# A minibinder against an LC3 gamma-like protein

The surface covered by this binder combined an exposed strand edge, hydrophobic patches on either side, and a rim rich in lysine. It belonged to a metazoan target, microtubule-associated protein 1 light chain 3 gamma-like. All structures here were modeled, and every effect on binding is an estimate that no experiment has tested.

Target sequence: MPPYEKSMEVMPFKQRKCLATRKDEVCTIRSKFPNKLPVIVERYLREKKLPLLDKSKFLVPNELTLGQFVSLLRSKIALEASQALYLLVSGKNMSCLSASMGEVYSQFRDPDGFLYMTYASQDMFG

Starting minibinder, 89 residues: MKKKGLWNLPKIDTEEDKEEFLDEYEDFMDEEILRILKRMSAKEFNRLIIRFFENKNENGVIYYDDEEFDDYEIEEFYEFAKEEFLENQ

At the start, binder I62 and Y64 paired through their backbones with target L59 and K57, while two binder helices approached target F33. Each step modified the best design so far, which I call the reference.

## The paired strand and its surroundings

The first step combined Y63->F, D65->Y and D66->A. Binder Y63 had hydrogen-bonded to target D54 and the K55 backbone, D65 had rested against target K55, and D66 had formed salt bridges with target K17 and K57. The result was a far poorer predicted binder. It could not be placed reliably, but removing two acids beside a basic rim may have hurt.

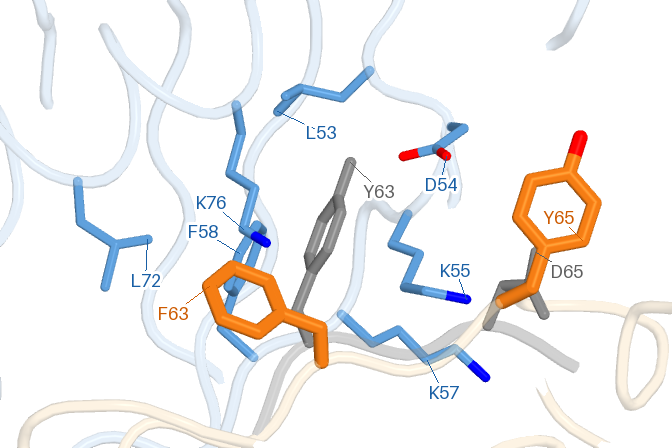
Y63->F and D65->Y near target D54, K55 and F58, with old side chains gray, new ones orange and target residues blue. Here and below, any dashes link polar atoms that lie close in one sampled model; some don't hold up in repeat predictions, and the text doesn't count them.

Next came I50->R and E73->N, where the isoleucine had touched target F33 and the glutamate had paired with target K55. This was a poorer predicted binder than the reference. Its position was uncertain, and the loss of either contact might have mattered.

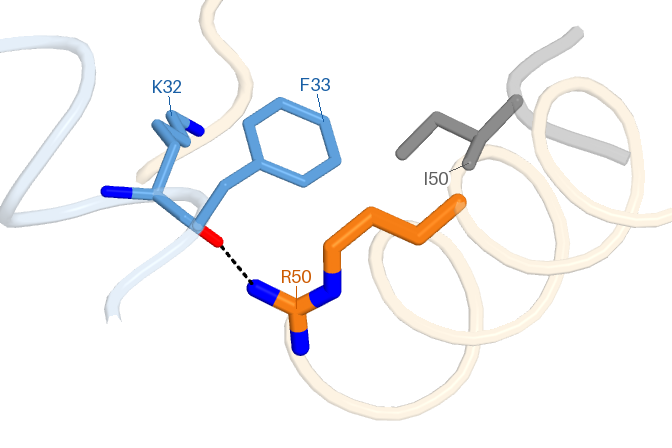
I50->R beside target K32 and F33.

Step three made F53->S, I62->V and E73->A. Binder F53 had grazed target K55, the salt-bridge partner of E73, and I62 had nestled among target F33, K36 and L59. A poorer predicted binder emerged, with no dependable pose. The smaller side chains perhaps left gaps in the packing.

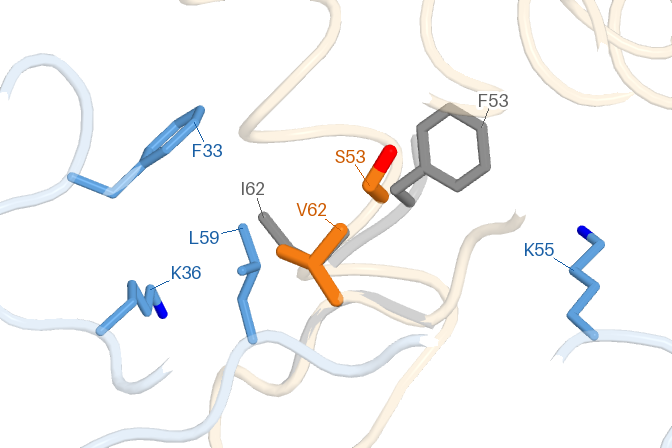
I62->V and F53->S with target F33, K36, K55 and L59.

The loops flanking the strand then received N57->D, N59->S and D65->K. The original residues had, respectively, hydrogen-bonded to target K76, touched L64 and leaned on K55. This design was also a poorer predicted binder. Its contacts were unresolved, although a lysine added near target lysines could have been repelled.

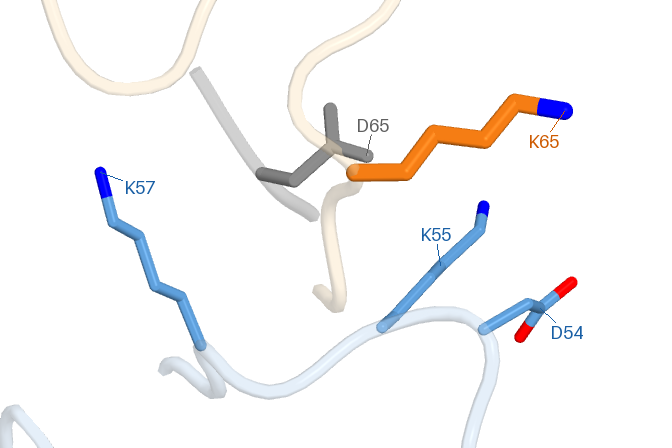
D65->K near target D54, K55 and K57.

In step five, L9->V and I50->V shortened two residues touching target F33, and Y64->Q replaced a ring lying against target K57, F58 and L59. Together they gave a poorer predicted binder. Without a trustworthy pose, I can only suggest that too much hydrophobic surface was lost.

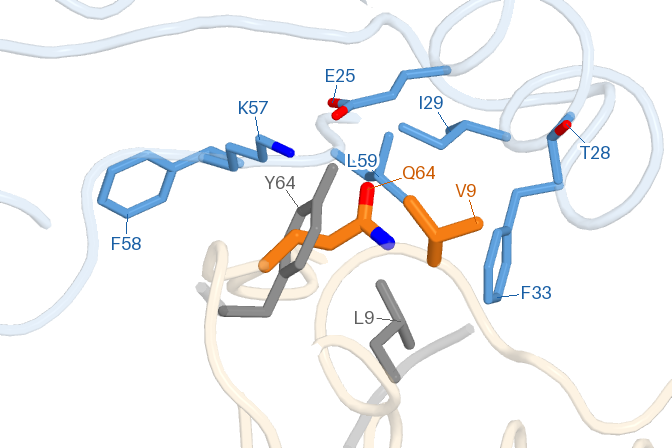
Y64->Q and L9->V with target I29, F33, K57 and L59.

Y63->K and D66->E followed. Besides making hydrogen bonds, the tyrosine had lain against target K55, F58 and K76, while the aspartate had engaged target K17 and K57. The pair made a poorer predicted binder, whose placement was unclear. A positive charge between two target lysines was a plausible liability.

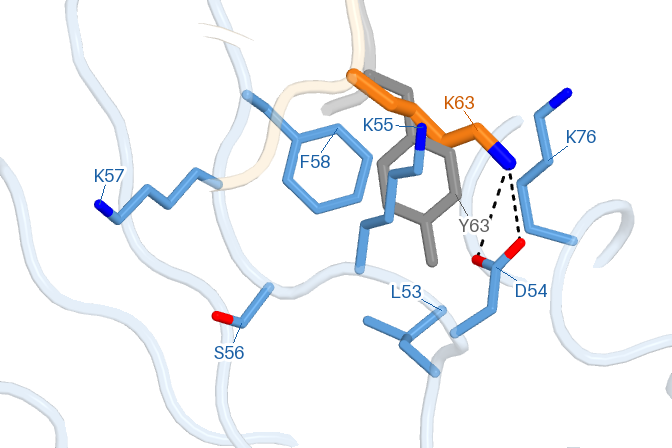
Y63->K among target K55, F58 and K76.

Step seven introduced V61->L and I62->L. The valine had contacted target V60, L64 and L72, and the isoleucine target F33, K36 and L59. The outcome was a far poorer predicted binder, and no convincing complex formed in the model. Both changes kept the hydrophobic character but removed branching next to the backbone, so shape or strand preference may have mattered.

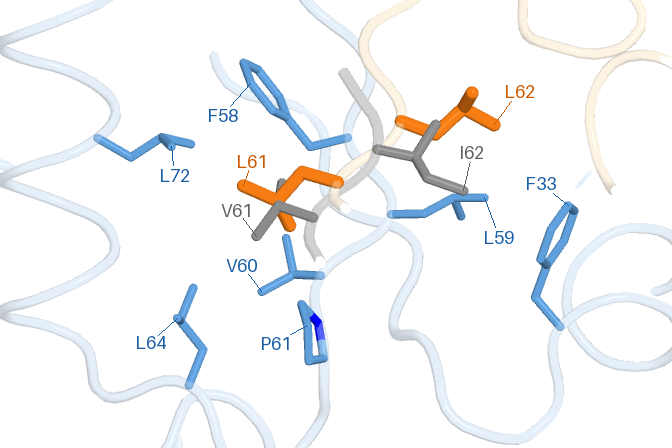
V61->L and I62->L with target F33, L59, V60 and L72.

L9->M and Y63->F then altered the leucine on target F33 and the tyrosine hydrogen-bonded to target D54 and K55. They yielded a poorer predicted binder with an uncertain pose. Phenylalanine offered no polar group to this charged corner, a possible cost here and in step one, though that change was never tried alone.

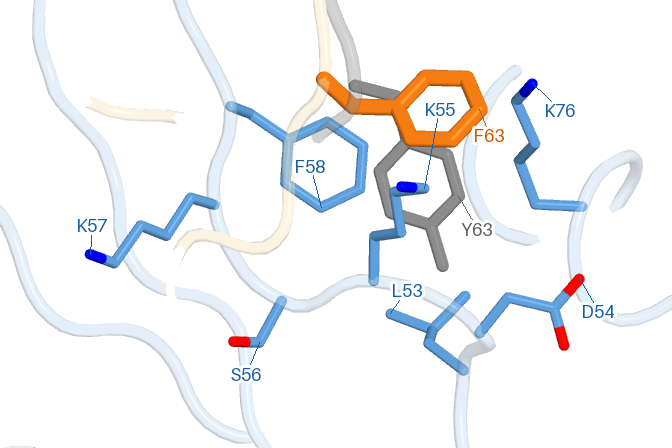
Y63->F near target D54, K55, F58 and K76.

## The helices around target F33

Step nine, still built on the starting design, paired L9->W with E58->V. Binder L9 had rested on target F33, and E58 had only brushed target L72. This was about as good a predicted binder as the reference, which stayed in place. The backbone of W9 hydrogen-bonded to target K32, V58 still only skimmed L72, and binder W7 reached F33. Salt bridges to target K17 and K55 disappeared, so gains and losses may have balanced.

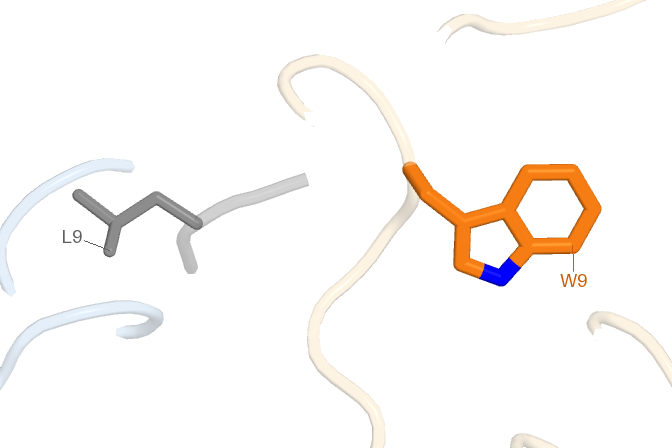
L9->W, with the old binder laid onto the new pose.

Step ten made L6->F and P10->L in the first helix. Binder L6 had lacked a steady contact, and the backbone of P10 had hydrogen-bonded to target K32. The design was a better predicted binder and became the reference. L10 now lay against target T28, K32 and F33, while F6 lightly touched F33 and L59. Binder W7 settled against target E25, T28 and I29, although binder L9 left F33 and N57 lost its hydrogen bond to target K76. Proline lacks the backbone NH that helices use, so replacing it may have eased the helix into place while adding hydrophobic surface. The contributions of the two changes could not be separated.

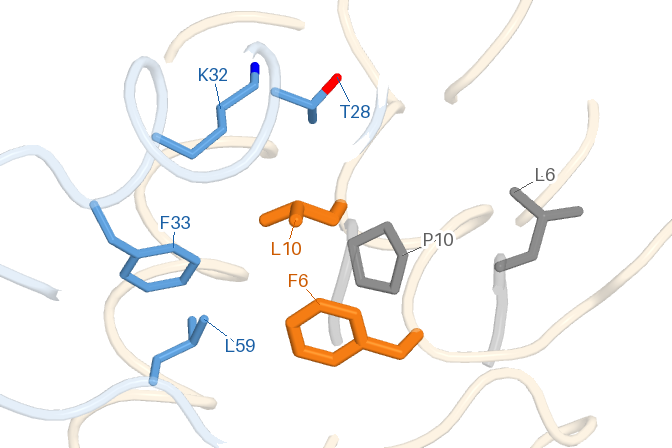
P10->L and L6->F with target T28, K32, F33 and L59.

From there came F6->Q and E54->V. In the new reference, F6 had grazed target F33 and L59, and E54 had leaned on F33. These changes produced a poorer predicted binder. Q6 held no lasting contact, V54 scarcely reached target K36, and binder W7 lost its packing on the target helix. I infer that the binder's first helix was less well seated.

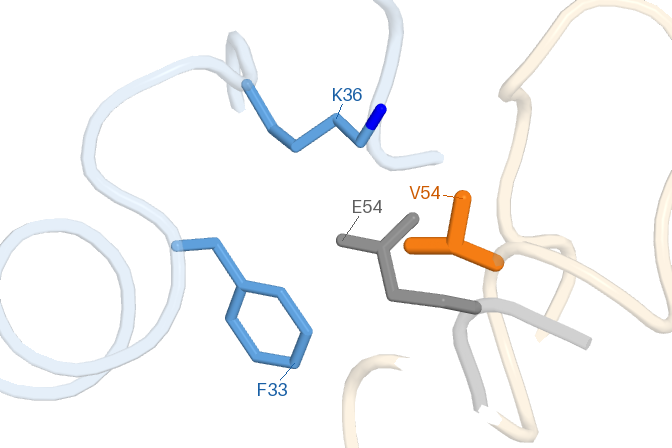
E54->V beside target F33 and K36.

## The two faces of the strand and the nearby loops

Step twelve made V61->D and I62->F. The valine had sat against target F58, V60 and L72, and the isoleucine against F33 and L59. The reference remained the better predicted binder. D61 formed a salt bridge with target K76, and F62 kept the backbone bond to L59 but now contacted target P61, L64 and L72. The new charge pair apparently did not make up for the rearranged hydrophobic packing.

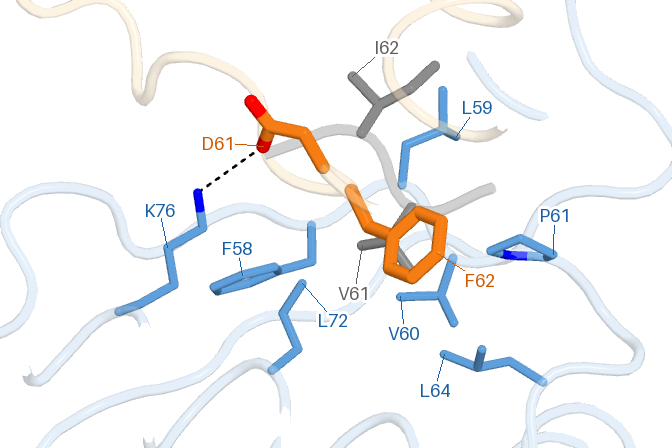
I62->F and V61->D with target L59, P61, L72 and K76.

Next were L10->Q, Y63->I and D66->E. Binder L10 had covered target T28, K32 and F33, Y63 had hydrogen-bonded to target D54 and K55, and D66 had paired with target R16, K17 and K57. This gave a poorer predicted binder. Q10 made only a backbone hydrogen bond to K32, I63 kept the tyrosine's packing without any polar bond, and E66 gained target F13 but lost K17. Reduced packing at position 10 was one likely cost among several.

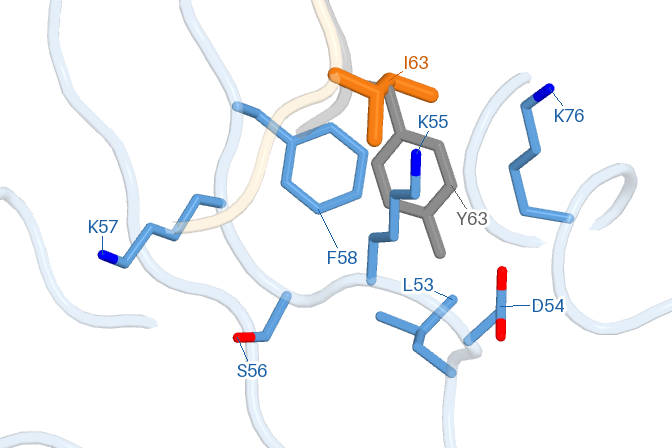
Y63->I among target D54, K55, F58 and K76.

Step fourteen combined V61->A and Y64->F, at residues touching target F58, V60 and L72, and target K57, F58 and L59, respectively. A poorer predicted binder resulted. A61 reached only V60, and F64 kept its backbone pairing but lost F58. Both changes removed atoms, probably leaving the hydrophobic surface less well covered.

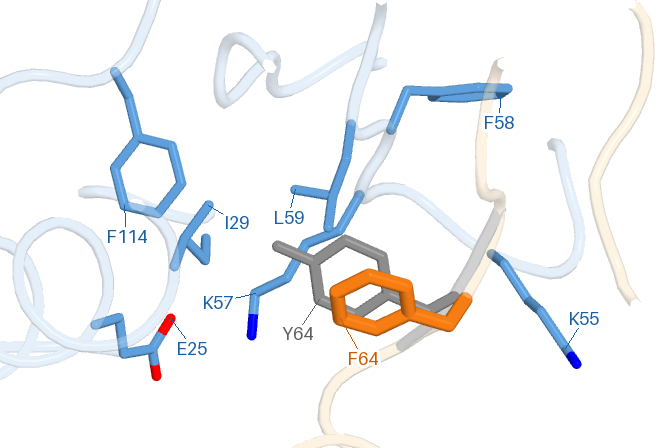
Y64->F near target E25, I29, K57 and L59.

Then came W7->V, E58->D and Y63->E. Binder W7 had lain along target E25, T28 and I29, hydrogen-bonding to E25. Binder E58 had touched target L72 and paired with K76, while Y63 had sat among target K55, F58 and K76, with hydrogen bonds to D54 and K55. The combination was a far better predicted binder, and all three changes were carried forward.

E63 gave up those hydrogen bonds but kept the packing and formed a salt bridge with target K76. V7 touched only E25, and D58 had no steady partner. Elsewhere, binder F6 settled on target L59, and Y64 traded target F58 for I29 and a hydrogen bond to E25. Glutamate plausibly suited a site flanked by lysines, although it cannot take sole credit.

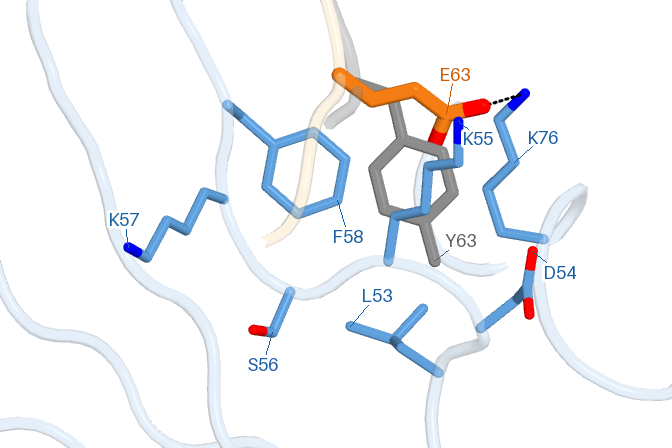
Y63->E among target K55, F58 and K76.

Step sixteen made M29->A and N57->S, at two binder loop positions that had no steady hold on the target. This proved a better predicted binder and became the reference. Neither new residue made a lasting contact. Binder E54 gained a salt bridge with target K36, binder I62 also reached K36, and F6 lost target F33. These contacts did not clearly explain the gain, which may have been indirect.

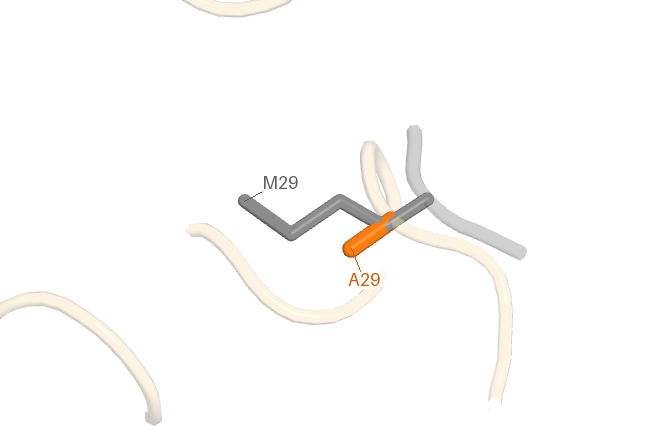
M29->A in a binder loop, with no target residue close enough to be drawn.

## The whole interface

That last reference was the best design, a far better predicted binder than the start. It carried L6->F, W7->V, P10->L, M29->A, N57->S, E58->D and Y63->E. Its interface was modeled with confidence, and in this complex binder D58 also paired with target K76.

Final sequence: MKKKGFVNLLKIDTEEDKEEFLDEYEDFADEEILRILKRMSAKEFNRLIIRFFENKSDNGVIEYDDEEFDDYEIEEFYEFAKEEFLENQ

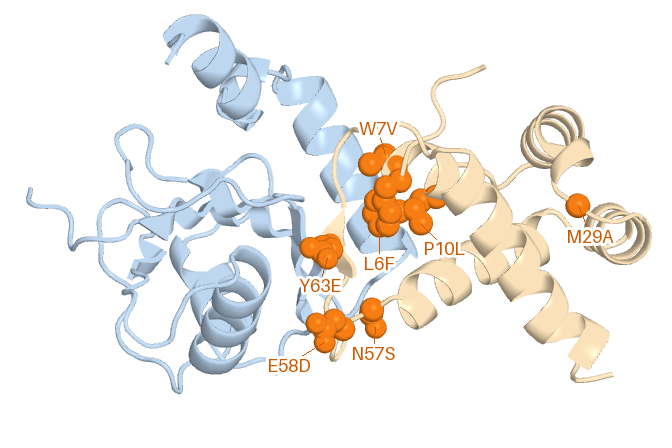
The final complex, with the target pale blue, the binder pale orange and side chains that differ from the start as orange spheres.

So what did this target want? The predictions favored a short strand paired with target K57 and L59, with closely fitting side chains on both faces. Binder V61 covered target F58, V60 and L72, I62 covered F33, K36 and L59, and Y64 offered both a ring for packing and a hydrogen bond to target E25. Beside the strand, they favored hydrophobic helix residues, with binder L10 and I50 against target K32 and F33, and F6 against L59. Around the basic rim they favored acids, with binder E54 facing target K36, E63 facing K76, and D66 facing R16 and K57.

The predictions disfavored designs that reshaped binder positions 61 and 62, replaced Y64, put glutamine at 6 or 10, or brought positive charge to 50, 63 or 65. Because every step combined changes, these preferences remained inferences about individual residues. Taken together, they pointed to a snug hydrophobic center on a paired strand, bordered by negative charge.